Substitutions in a nanobody against a Hymenobacter NAD(P)-binding domain-containing protein

The starting design is a nanobody that lays its CDR3 loop along a strand of its target, an NAD(P)-binding domain-containing protein from Hymenobacter.

Target sequence: MKIGIIGTGPVGGSLAKNLAALGHQVKVTNTRQPTELARKAQELGASPATLPDVVQDVDLVFIAVPFKVLAEFPKDLFRSLPPR

Starting nanobody: QVQLQESGGGLVQAGDSLRLSCAASGRILSIILMGWFRQAPGKEREFVAASGRETYYADSVKGRFTISRNNAKNTVYLQMNSLKPEDTAVYYCVALQRLPTGDEDTALFVIYWGQGTQVTVSS

Numbering runs sequentially along each chain, not by an antibody scheme. Binder D105, A107, F109 and I111 form backbone hydrogen bonds with target F67, V65, I63 and V61, respectively, while the binder's framework F37 rests on target F78. All structures here are predicted, and every outcome comes from comparing modelled interfaces, not from measurement. Each step alters the parent, meaning the best design so far.

Step 1. What do R53L in CDR2 and L99V, V110Y and I111L in CDR3 do together? R53 has no steady contact, L99 and V110 touch target F62, and I111 lies against target V61, I63 and L81. Result: The variant is predicted to bind far worse. It has no reliable pose, so contacts cannot identify the substitution responsible.

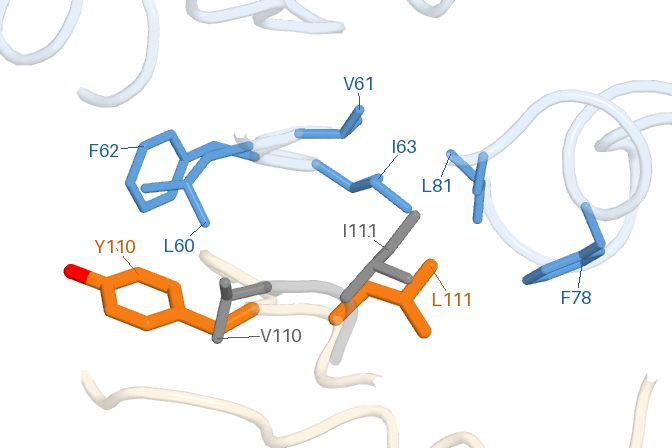
I111L and V110Y near target V61, F62 and I63, with old side chains gray, new ones orange and target residues blue. Dashes in these pictures mark polar contacts in a single prediction; the description keeps to bonds found in a majority of the models.

Step 2. Binder L108 sits against target V11, F62 and A64. How does L108K fare? Result: It is strongly disfavored by the calculation, and the nanobody cannot be placed with confidence. Burying a charge in this nonpolar patch is probably costly.

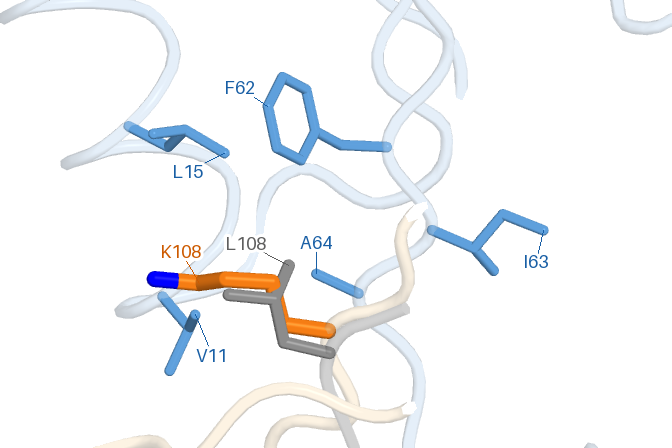
L108K, laid onto the parent's pose, near target V11, F62 and A64.

Step 3. D105 and I111 mark the ends of the paired stretch, bonding to target F67 and V61. What follows from D105V with I111P? Result: The modelled interaction gets weaker, and the pose becomes uncertain. Proline lacks an amide hydrogen and could disrupt strand pairing, though D105V may contribute.

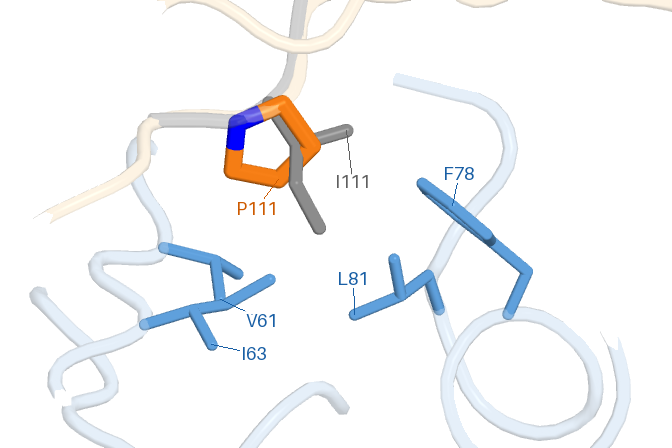
I111P beside target V61, I63 and L81.

Step 4. What happens with E104M, A107W, L108K and F109V? E104 grazes target F67, A107 rests on it, L108 occupies the nonpolar patch, and F109 meets target I63 and L70. Result: Predicted binding is far worse, with no dependable pose. L108K is already very damaging alone, so little can be learned about the others.

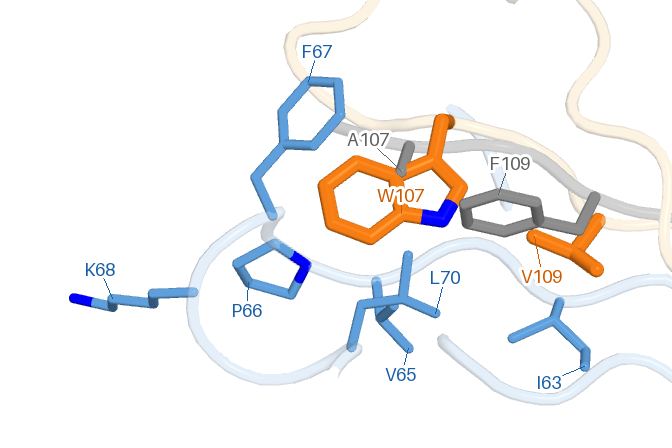
A107W and F109V, laid onto the parent's pose, near target I63, F67 and L70.

Step 5. T101 in CDR3 touches target V11. Does T101H matter? Result: It is predicted to be tolerated, without gain, and the parent stays. Histidine finds no steady partner and binder L108 leaves target V11, while binder L96 picks up target F73 and L77. Such losses and gains may cancel.

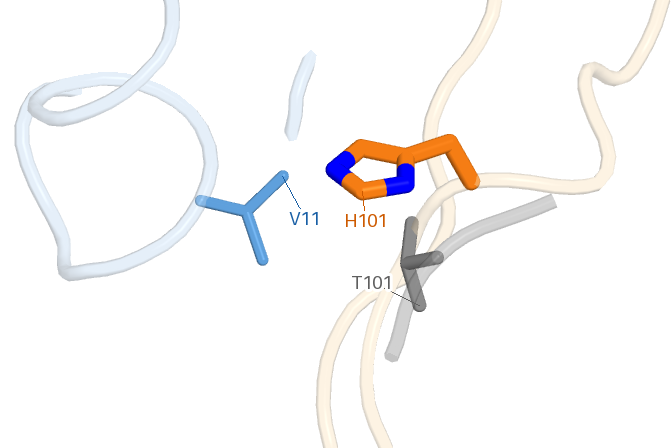
T101H near target V11.

Step 6. T101 and T106 both touch target V11, and T106 also meets target A64. What do T101N and T106E do? Result: The pair is predicted to bind more tightly and is carried forward. N101 retains target V11, while E106 reaches target G9, P10, V11, V65 and P66 and hydrogen-bonds to the V11 backbone. A carboxylate plausibly suits the free amide groups at the start of this helix, although the two substitutions are not separated here.

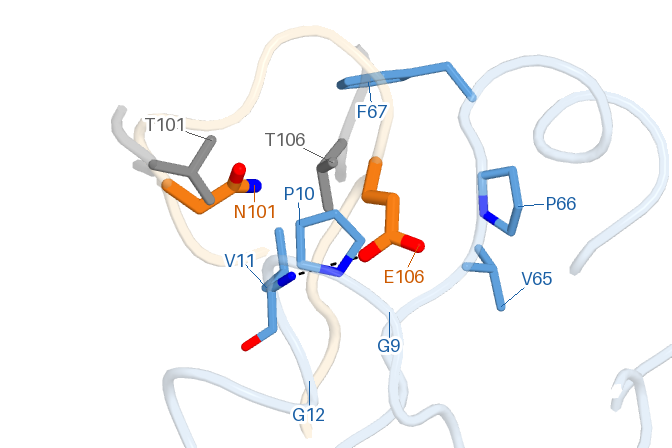
T106E and T101N near target G9, P10, V11 and P66.

Step 7. How do E54G, E106V, L108V and F109L fare? E54 in CDR2 has no steady partner, E106 bonds to target V11, L108 meets target V11, L15, F62 and A64, and F109 touches target L70 and F73. Result: The variant is predicted to bind more weakly, and its placement is unreliable. Losing the carboxylate and shrinking two hydrophobic side chains could each contribute.

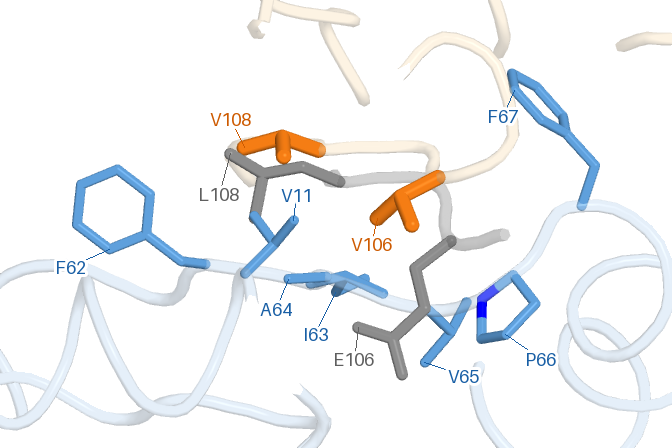
E106V and L108V near target V11, F62 and A64.

Step 8. In this parent, R53 touches target A71, and L96 in CDR3 lies against target F73 and L77. What comes of R53L with L96T? Result: The calculation disfavors the pair. The pose shifts, with L53 meeting target F67, T96 only brushing target L70, and binder D105 losing its backbone bond. Threonine may be too small and polar here, but R53L could share the blame.

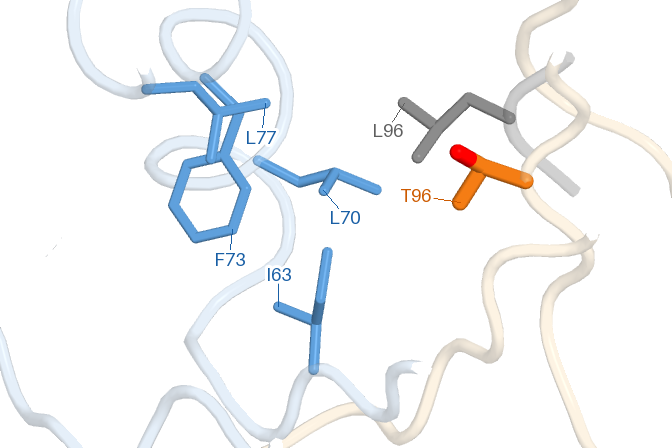
L96T near target L70, F73 and L77.

Step 9. What about I32L, R53I, L96R and L99Y? I32 in CDR1 has no steady contact, R53 and L96 sit as just described, and L99 touches target F62. Result: The set is predicted to be damaging. R96 merely grazes target L70, the other new residues lack steady partners, and binder F47 and A50 leave target F78. A charge at 96 may unsettle this hydrophobic region, though it is not tested alone.

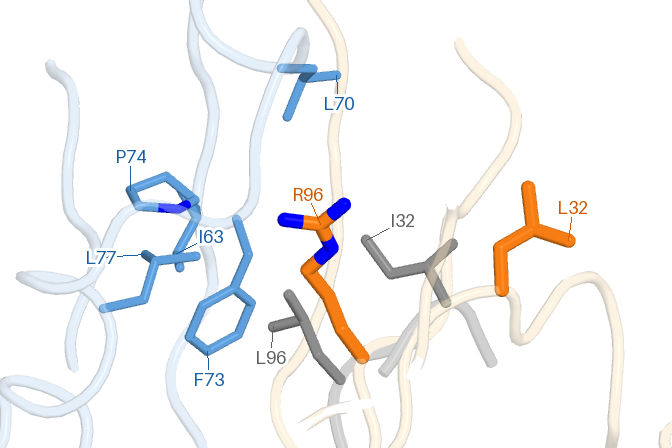
L96R and I32L with target L70, F73 and L77.

Step 10. R98, D105 and A107 all contact target F67, and L108 fills the patch around target F62. What is the effect of R98W, D105M, A107Y and L108F? Result: The modelled interaction gets much weaker, and no trustworthy pose emerges. Several large rings may crowd the paired strands.

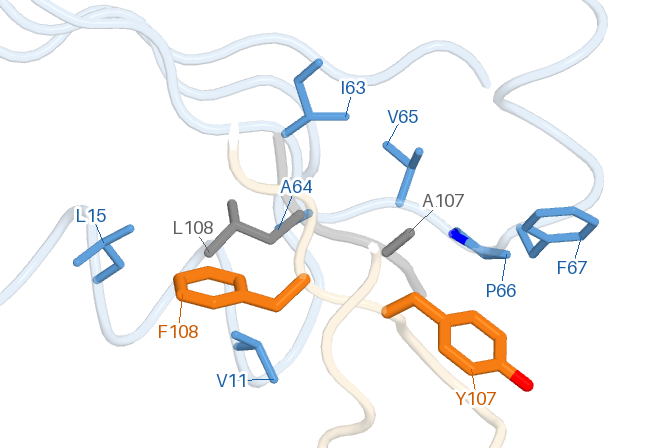
L108F and A107Y near target V11, L15 and F67.

Step 11. L99 leans on target F62. What does L99V do alone? Result: Predicted binding is about the same, and the parent is kept. V99 has no steady contact, suggesting that this touch on target F62 matters little and that L99V alone does not explain step 1.

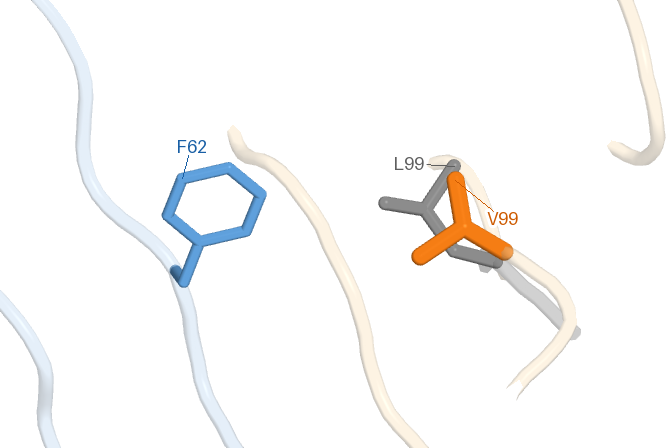
L99V near target F62.

Step 12. V94, at the base of CDR3, skims target F78, while A107 bonds to target V65 and touches target F67. How do V94F and A107L fare? Result: They are predicted to be tolerated but bring no advantage and are not kept. F94 still only skims the target. L107 keeps its bond and adds target L70, which binder F109 loses, perhaps an even trade.

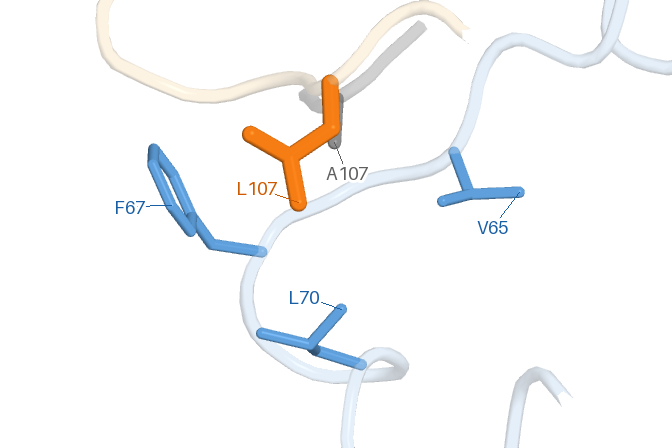
A107L beside target V65, F67 and L70.

Step 13. E106 lies against target G9, P10, V11, V65 and P66, bonding to the V11 backbone. What does E106V do alone? Result: It is predicted to bind worse. Valine touches only target V11 and A64, as the original threonine does, and its side chain cannot hydrogen-bond. This supports a role for glutamate in the gain at step 6.

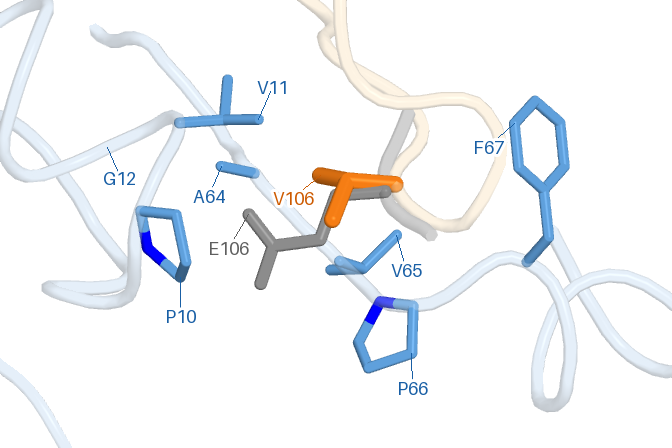
E106V near target P10, V11 and A64.

Step 14. D103 in CDR3 touches target V11. What follows from D103H? Result: The substitution is predicted to be advantageous and joins the parent. Histidine covers target P10 as well as V11, and its ring probably suits these nonpolar side chains better than a short, charged aspartate does.

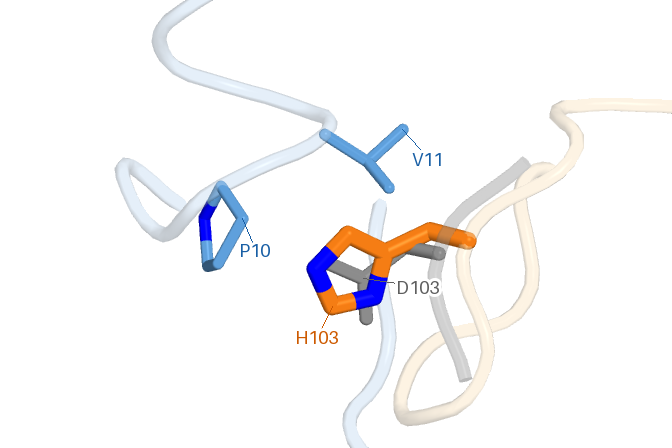
D103H beside target P10 and V11.

Step 15. What do E54G, Q97L, E104P and I111L do together? E54 and Q97 lack steady contacts, E104 grazes target F67, and I111 touches target V61, I63 and L81. Result: The modelled interaction gets stronger, and all four are carried forward. L111 keeps only the backbone bond, and the other three add no contacts. Elsewhere, framework E44 meets target Q56, and framework R45 hydrogen-bonds to target V55 and Q56. Local contacts do not explain the gain, which may reflect a change in loop shape or seating.

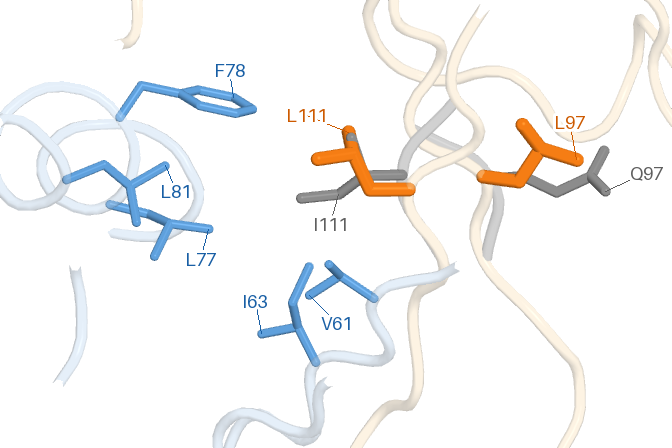
I111L and Q97L with target V61, I63 and L81.

Step 16. Y56 in CDR2 touches target K75, L96 meets target F73 and P74, V110 rests on target F62, and L111 bonds to target V61. How do Y56A, L96V, V110A and L111Q fare? Result: They are predicted to be severely damaging. A110 and Q111 keep their partners, but A56 loses contact, V96 moves to target F78, and binder L33 and F37 leave that residue as the pose shifts. The combined loss of hydrophobic bulk is a likely cause.

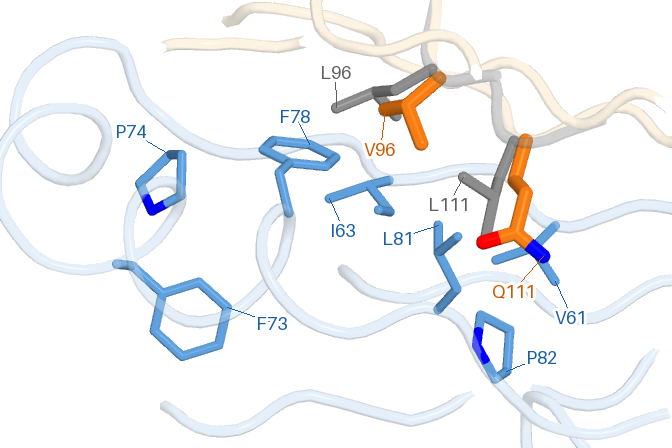
L111Q and L96V near target V61, F73 and F78.

Step 17. A107 bonds to target V65 and now touches target F67 and L70. What does A107F do? Result: It is predicted to bind more weakly, so the parent stays. Phenylalanine keeps the same contacts, while binder L96 loses target P74. The contacts explain little, but a rigid ring may fit less easily than alanine or the leucine tolerated in step 12.

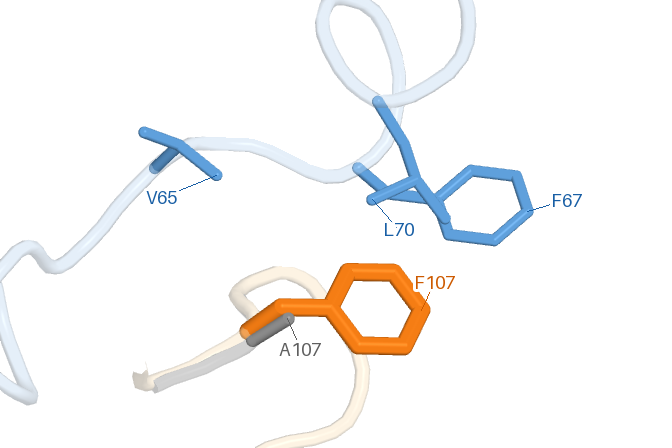
A107F beside target V65, F67 and L70.

The best design comes from step 15 and is predicted to bind far better than the start, with a confidently modelled interface. It carries E54G, Q97L, T101N, D103H, E104P, T106E and I111L.

Final nanobody: QVQLQESGGGLVQAGDSLRLSCAASGRILSIILMGWFRQAPGKEREFVAASGRGTYYADSVKGRFTISRNNAKNTVYLQMNSLKPEDTAVYYCVALLRLPNGHPDEALFVLYWGQGTQVTVSS

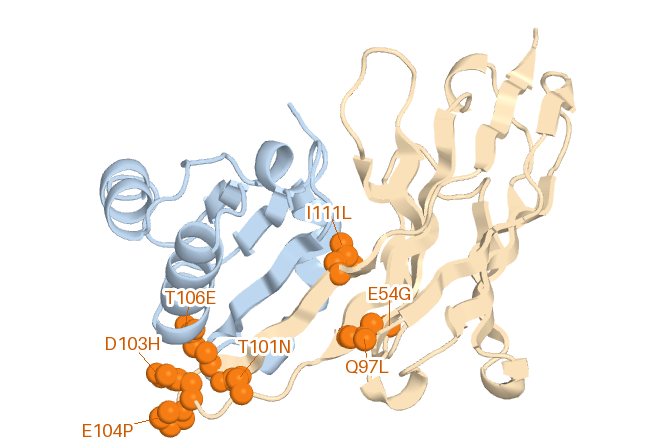
The final complex, with the target pale blue, the binder pale orange and side chains that differ from the start as orange spheres.

The predictions favor a CDR3 that pairs with the target's backbone through binder positions 105, 107, 109 and 111. Hydrophobic side chains flank this pairing: leucine at 108 against target V11, L15, F62 and A64, phenylalanine at 109 against target I63, V65, L70 and F73, and valine at 110 on target F62. Alanine suffices at 107, and isoleucine or leucine serves at 111. Near target P10 and V11, the calculation prefers a hydrogen-bonding glutamate at 106 and histidine at 103. The favored design also keeps binder L96 on target F73 and P74, with binder L33, F37, F47 and A50 around target F78.

The clearest things to avoid, each disfavored alone, are lysine at 108, valine at 106 and phenylalanine at 107. Proline or glutamine at 111 and smaller or charged residues at 96 are also suspect, though that evidence comes only from combined substitutions.